The surface this binder covers is made mostly of loops, with a few strand residues among them, and it mixes nonpolar side chains with acidic and basic ones. It belongs to a lipoprotein with a Yx(FWY)xxD motif, and the binder is a nanobody. Every structure and outcome here comes from a prediction model, and real binding may differ.

Target sequence: MLKISSTLKALLTAAALASSGLAFAAEPGMAQDGILTQHSGLTLYTFDKDSGGKSACNDQCAVNWPPLFAEATDKPSGKWTTIKRDDGKMQWAYDGKPVYGYKDDKKAGDKTGDGKGGAWHVVKP

Starting nanobody: EVQLVESGGGLVQAGESLRLSCAASGSISSFARMGWYRQPPGKQREGVAAITGDVPFGYAESVKGRFAISKANAKNTVYLQMNSLRPEDTAVYYCKVLHAGDEYWGQGTQVTVSS

Numbering runs sequentially along each chain and follows no antibody scheme. At the outset, the binder's F31 in CDR1 and F57 in CDR2 rest on separate patches of the target, while its R33, Y37, K96 and L98 gather around target E71. Each round alters the current lead, initially this starting design, and is judged against it.

How does A100->G affect the binder's affinity? The model predicts no discernible effect. This CDR3 residue hydrogen-bonds to target K89 through its backbone, and glycine does the same, so the methyl group appears dispensable. The lead keeps alanine.

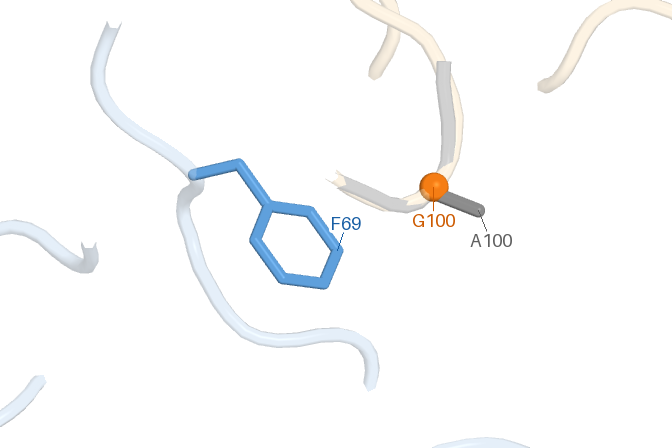
A100->G near target F69, with the old side chain in gray, the new in orange and target residues in blue. Dashes in these pictures mark polar contacts in a single prediction; a bond that most other predictions lack is treated as absent in the text.

Is G101->Y, next door in the binder's CDR3, likely to hurt the interaction? Yes, it is predicted to hurt badly. The glycine only grazes target F69 and K89, yet with tyrosine the model cannot place the binder reliably. Perhaps there is no room for a ring, or the loop needs a backbone shape that glycine adopts most easily.

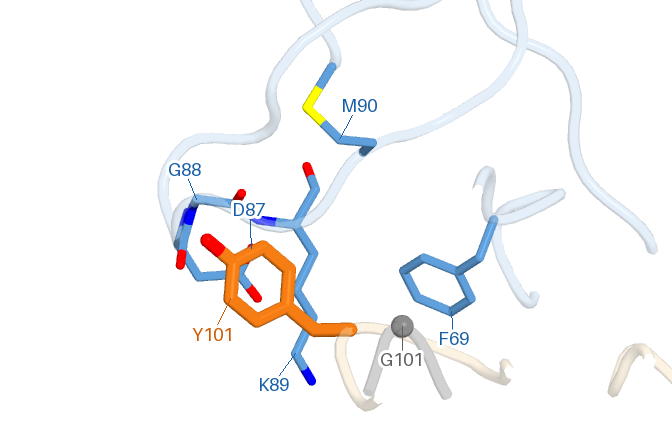
G101->Y with target F69, D87, G88, K89 and M90.

Does A100->V help or hurt binding? Neither, by the prediction. Valine preserves the backbone bond to target K89 and adds nonpolar contact with target F69, but the extra touch brings no evident gain, and alanine stays.

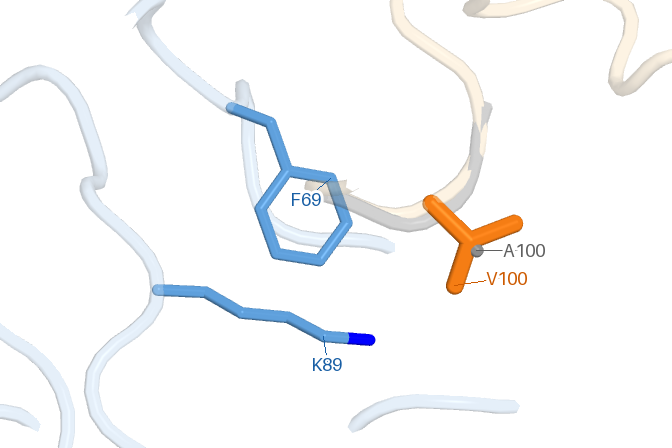
A100->V with target F69 and K89.

Should we prioritize F57->V when choosing binders to make? No, binding is expected to fall. In CDR2, phenylalanine lies against target A26, E27, P28 and H39, whereas valine reaches only H39. Binder V55 also loses its packing with target S40, and binder E103 with target E71. A short, branched side chain probably cannot cover this patch as a flat ring does.

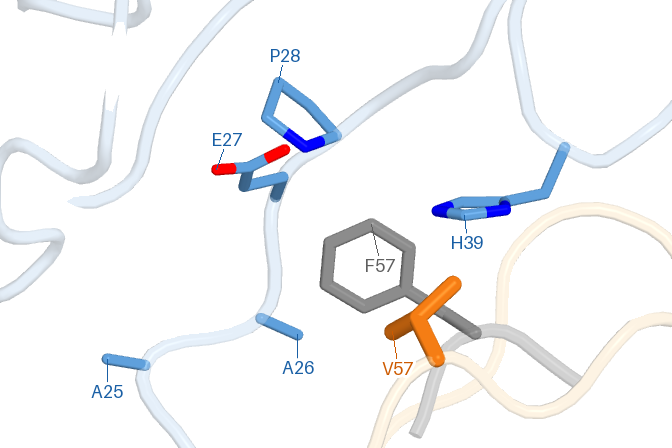
F57->V with target A25, A26, E27, P28 and H39.

What does A100->L do to affinity? Nothing appreciable in the model. Like valine, leucine leans on target F69 while the backbone holds target K89. Side-chain size seems to matter little here, and the lead is unchanged.

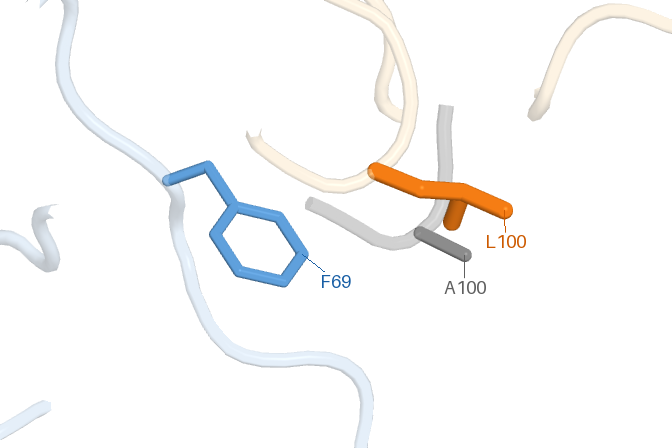
A100->L beside target F69.

Might R33->H harm the interaction? Yes, the predicted damage is large. This CDR1 arginine lies along target E71 and forms salt bridges with both E71 and D74; with histidine, no trustworthy pose emerges. Being shorter and mostly uncharged at neutral pH, histidine is presumably a poor partner for two carboxylates.

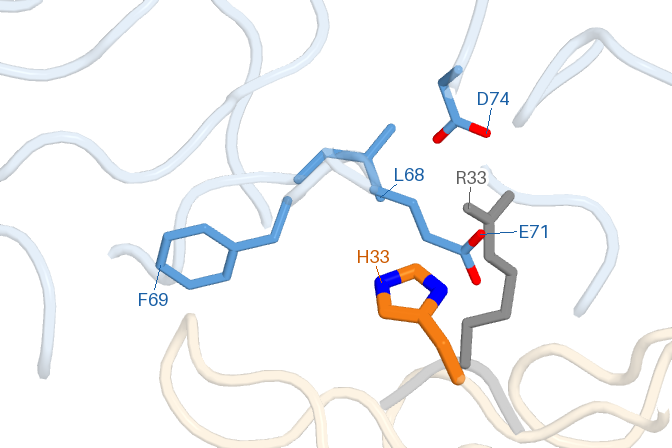
R33->H with target L68, F69, E71 and D74.

Is G101->V in the binder a help or a hindrance? A severe hindrance, the model says. Glycine's light brush with target F69 and K89 gives way to a complex too uncertain to read. Valine is much smaller than tyrosine, which suggests that even modest bulk is unwelcome.

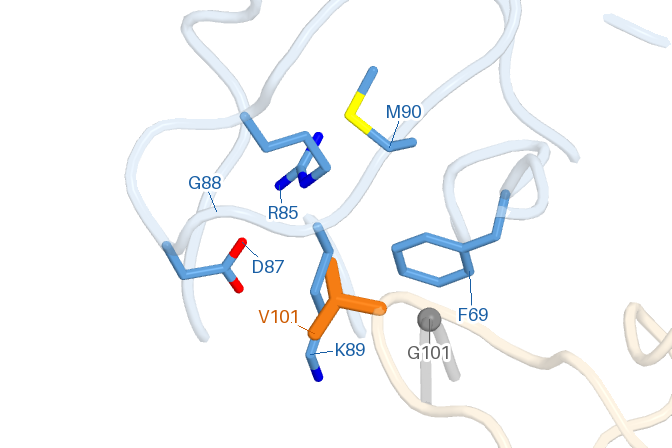
G101->V with target F69, R85, D87, G88, K89 and M90.

Does F57->Y deserve priority? Yes, predicted binding rises, and this becomes the current lead. Tyrosine retains the ring and its contact with target A26 and H39, though it gives up E27 and P28. The binder shifts, bringing its framework E46 against target L22, while its E103 stops packing against target E71. Easing that meeting of two negative charges may help, so the gain could owe more to the new pose than to the hydroxyl itself.

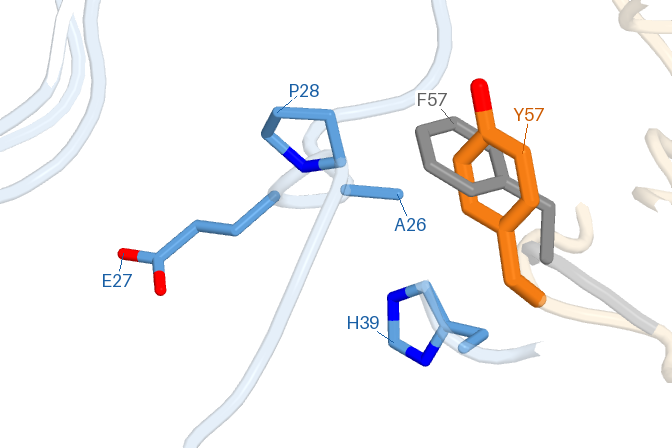
F57->Y with target A26, E27, P28 and H39.

How does affinity respond to A100->R? It is computed to stay about level. The pose moves, but the backbone bond to target K89 survives even with a long, positive side chain, as we might expect of a main-chain contact. Arginine is not carried forward.

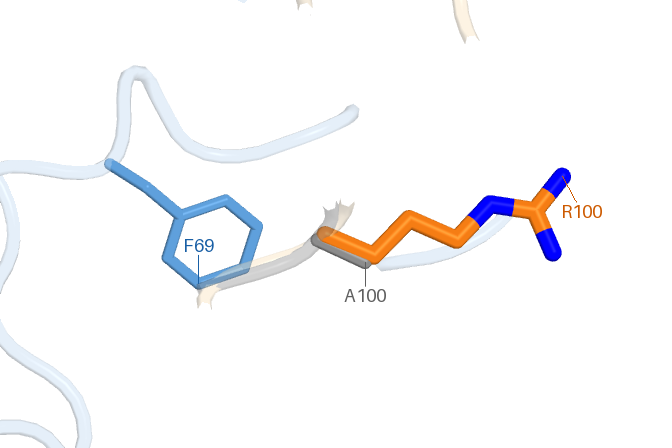
A100->R near target F69.

Would T52->Y weaken the interaction? Yes, and greatly, according to the prediction. The CDR2 threonine scarcely meets target Q38 and S40, while tyrosine reaches far enough to hydrogen-bond to the backbone of target F69. But the binder moves, and its G47 loses a backbone-to-backbone hydrogen bond with target L22. In these surroundings, accommodating the ring apparently costs more than the new bond repays.

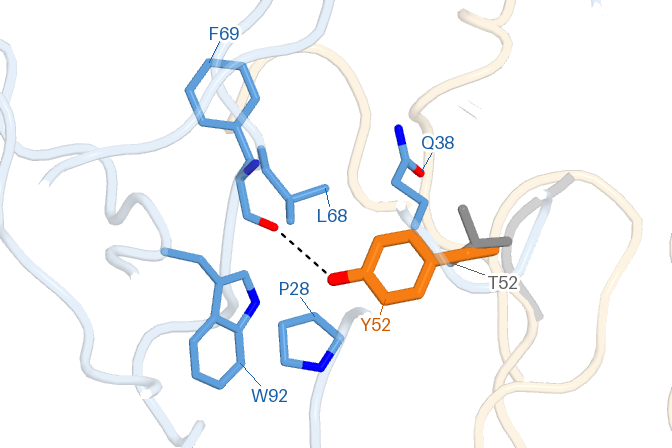
T52->Y with target P28, Q38, L68, F69 and W92.

Does L98->H strengthen binding or weaken it? It is expected to weaken it sharply. In CDR3, histidine touches the same target residues as leucine: F69, A70 and E71. Yet the pose changes, and although binder Y57 gains target F24, binder E46 and G47 lose target L22 and binder V55 loses target S40. A rigid, polar ring may sit less comfortably here than an aliphatic side chain.

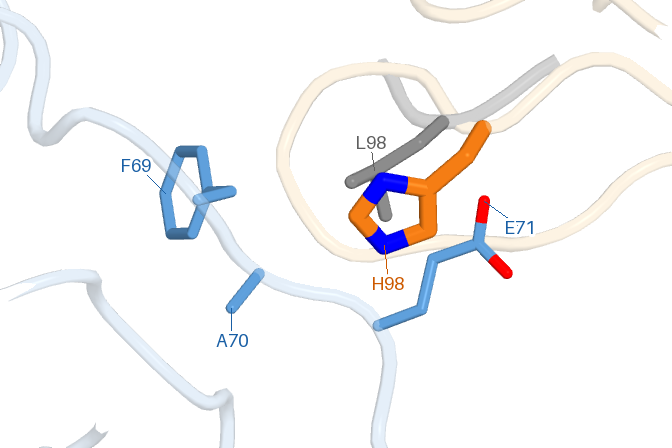
L98->H with target F69, A70 and E71.

Should G101->V be a priority now that the lead carries Y57? No, predicted binding again drops steeply. Glycine still sits just within reach of target F69 and K89, and valine again leaves the binder without a dependable placement. The need for glycine seems to outlast the change in pose.

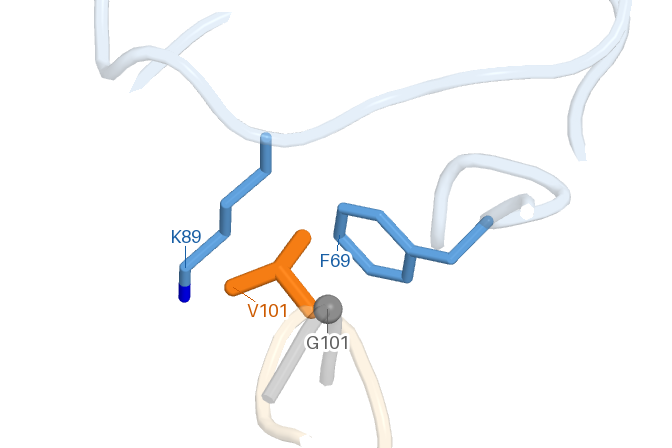
G101->V with target F69 and K89.

What is the effect of R33->S/Y57->E/L98->F/D102->L? Predicted affinity falls a long way, and no convincing complex is found. The set removes the arginine that pairs with target E71 and D74, the aspartate that pairs with target K89 and the ring on target A26 and H39, and it enlarges the residue on target F69. Losing the salt bridges is a plausible cause, but we cannot divide the blame among four replacements.

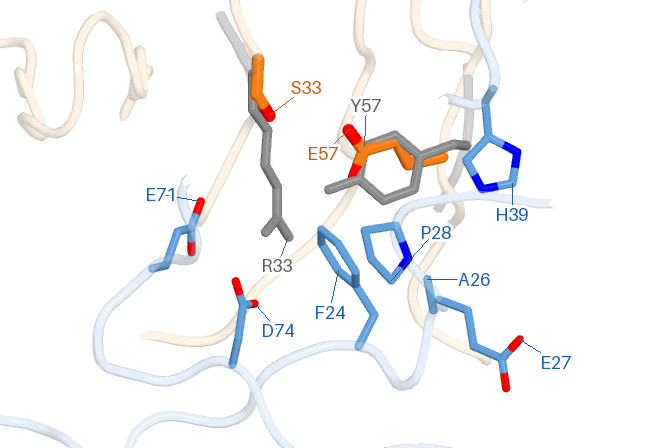
Y57->E and R33->S with target F24, A26, E27, P28, H39, E71 and D74.

Is S30->I/F31->L/Y57->R/Y59->F likely to hurt? Yes, the model expects a heavy loss and settles on no reliable pose. Binder S30 and Y59 only skim target L42 and F24, respectively. By contrast, binder F31 rests on the target's L42, P66 and G101, and binder Y57 on its A26 and H39. Removing those two rings is the natural suspect, though this round isolates neither.

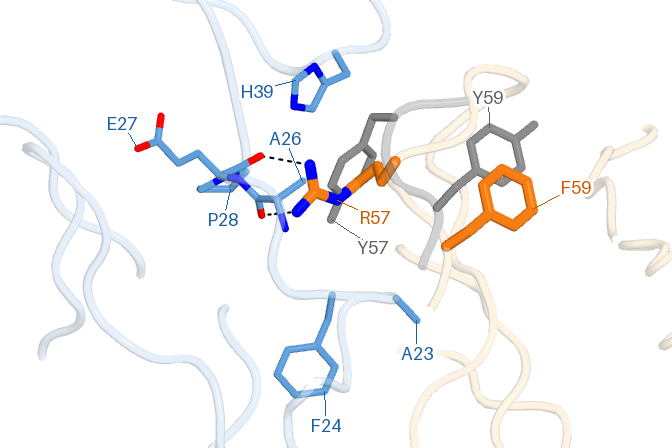
Y57->R and Y59->F with target A23, F24, A26, E27, P28 and H39.

Does T52->Y/V55->G/Y59->E/H99->Q help or hurt? It is predicted to help, and all four replacements enter the current lead. Where threonine had little contact, Y52 lies against target L68 and hydrogen-bonds to both target W92 and the backbone of target F69. Glycine at 55 gives up most of valine's contact with target H39 and S40. Position 59 still just grazes target F24, and position 99 has no lasting contact before or after.

As the binder resettles, its F31 gains target Y102 and K103 and its Y57 gains target E27, while its G47 loses the bond to target L22. That bond also broke with T52->Y alone, so its loss cannot by itself explain the earlier result. Perhaps G55 frees CDR2 to seat the tyrosine, but the credit belongs to the combination.

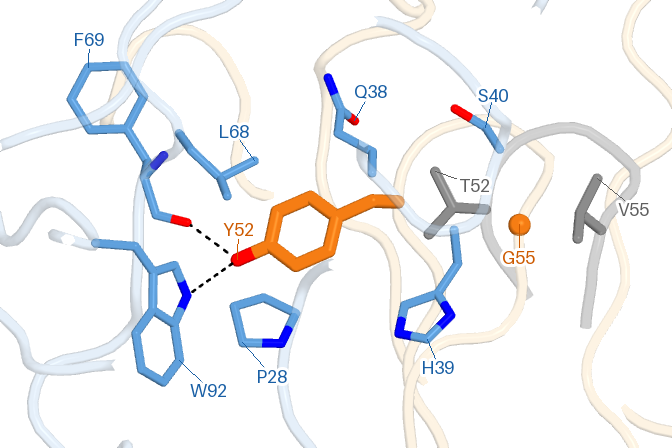
T52->Y and V55->G with target P28, Q38, H39, S40, L68, F69 and W92.

Is L98->Y worth prioritizing? No, modelled binding falls markedly. Leucine now contacts target F69 and A70; tyrosine adds E71 and a hydrogen bond to the A70 backbone. However, the binder shifts: its Y37 loses a hydrogen bond to target E71, its Y52 loses one to target W92, and its F31 trades target K103 for Q38. As with histidine, a ring here seems to unsettle contacts elsewhere.

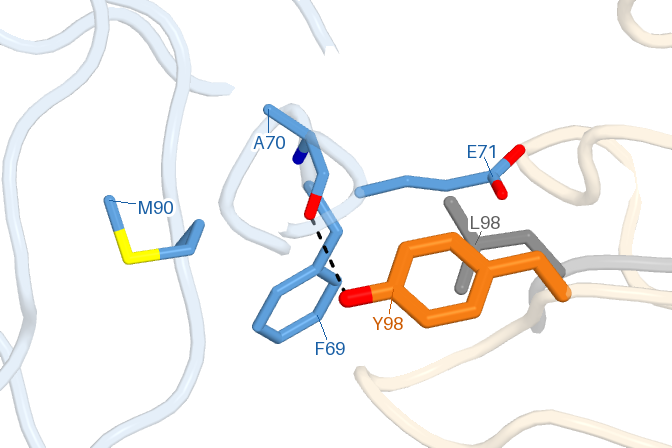
L98->Y with target F69, A70, E71 and M90.

What happens to affinity with Y57->F? It increases in the prediction, and phenylalanine returns to the current lead. Tyrosine touches target A26, E27, P28 and H39, and phenylalanine only P28 and H39, so the contacts do not explain the gain. Since the opposite replacement helped earlier, the value of the hydroxyl probably depends on the rest of the binder.

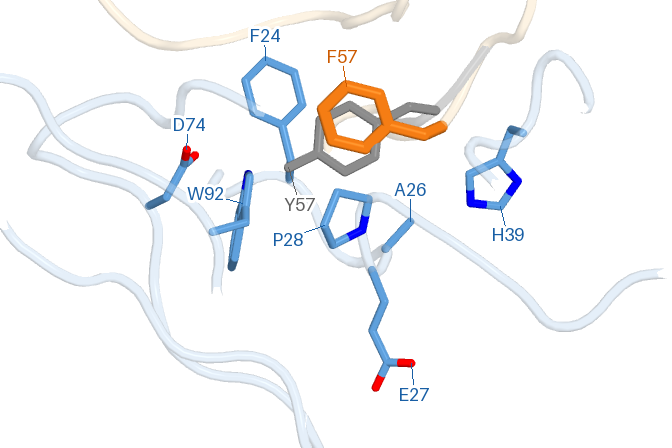
Y57->F with target F24, A26, E27, P28, H39, D74 and W92.

Would F31->G damage the interaction? Yes, the computed loss is large. The CDR1 ring spans the target's L42, P66, G101, Y102 and K103, and glycine keeps no steady contact with any of them. We can infer that this ring is a major nonpolar anchor, and the lead retains it.

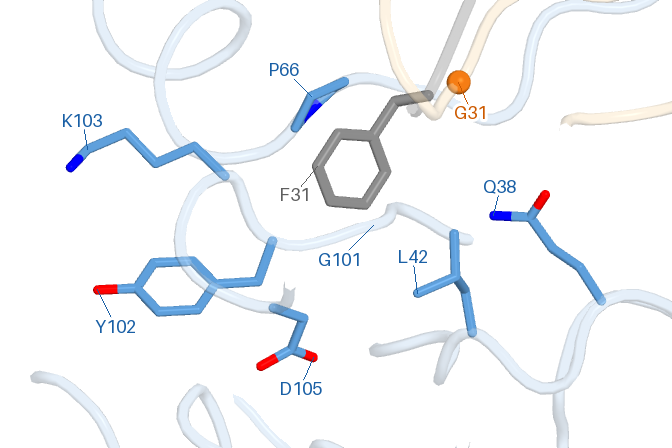
F31->G with target Q38, L42, P66, G101, Y102, K103 and D105.

The best design overall is therefore the start plus T52->Y/V55->G/Y59->E/H99->Q, with phenylalanine back at 57. It is predicted to bind far better than the starting nanobody, and the model is confident of its interface.

Final nanobody: EVQLVESGGGLVQAGESLRLSCAASGSISSFARMGWYRQPPGKQREGVAAIYGDGPFGEAESVKGRFAISKANAKNTVYLQMNSLRPEDTAVYYCKVLQAGDEYWGQGTQVTVSS

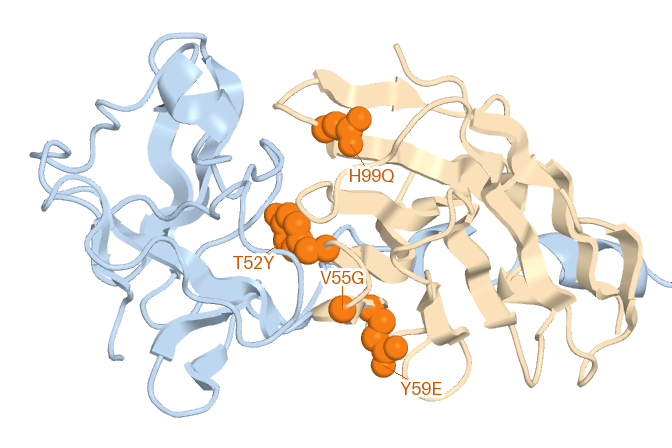
The whole final complex, with the target in pale blue, the binder in pale orange and side chains that differ from the start as orange spheres.

So what does this target want from a binder? The predictions favor aromatic rings in separate places: F31 on the patch around target L42 and P66, and a ring at 57 against target P28 and H39, with phenylalanine preferred in the final setting. They also favor Y52, packed against target P28 and L68 and bonded to target W92 and the F69 backbone, but only as tested alongside G55, E59 and Q99.

For the acidic patch, they favor R33 bridging target E71 and D74. The best design also keeps K96 and Y37 on target E71, D102 on target K89, E46 on target L22 and A50 on target F24, although none of these is tested alone. In CDR3, leucine suits position 98 beside target F69 and glycine suits 101, while position 100 binds through its backbone and accepts every side chain tried.

The predictions argue against bulk at binder position 101, rings at 98, giving up the arginine at 33 and stripping the rings from 31 or 57. They also caution against trusting a new hydrogen bond when the binder has to give up other contacts to make it.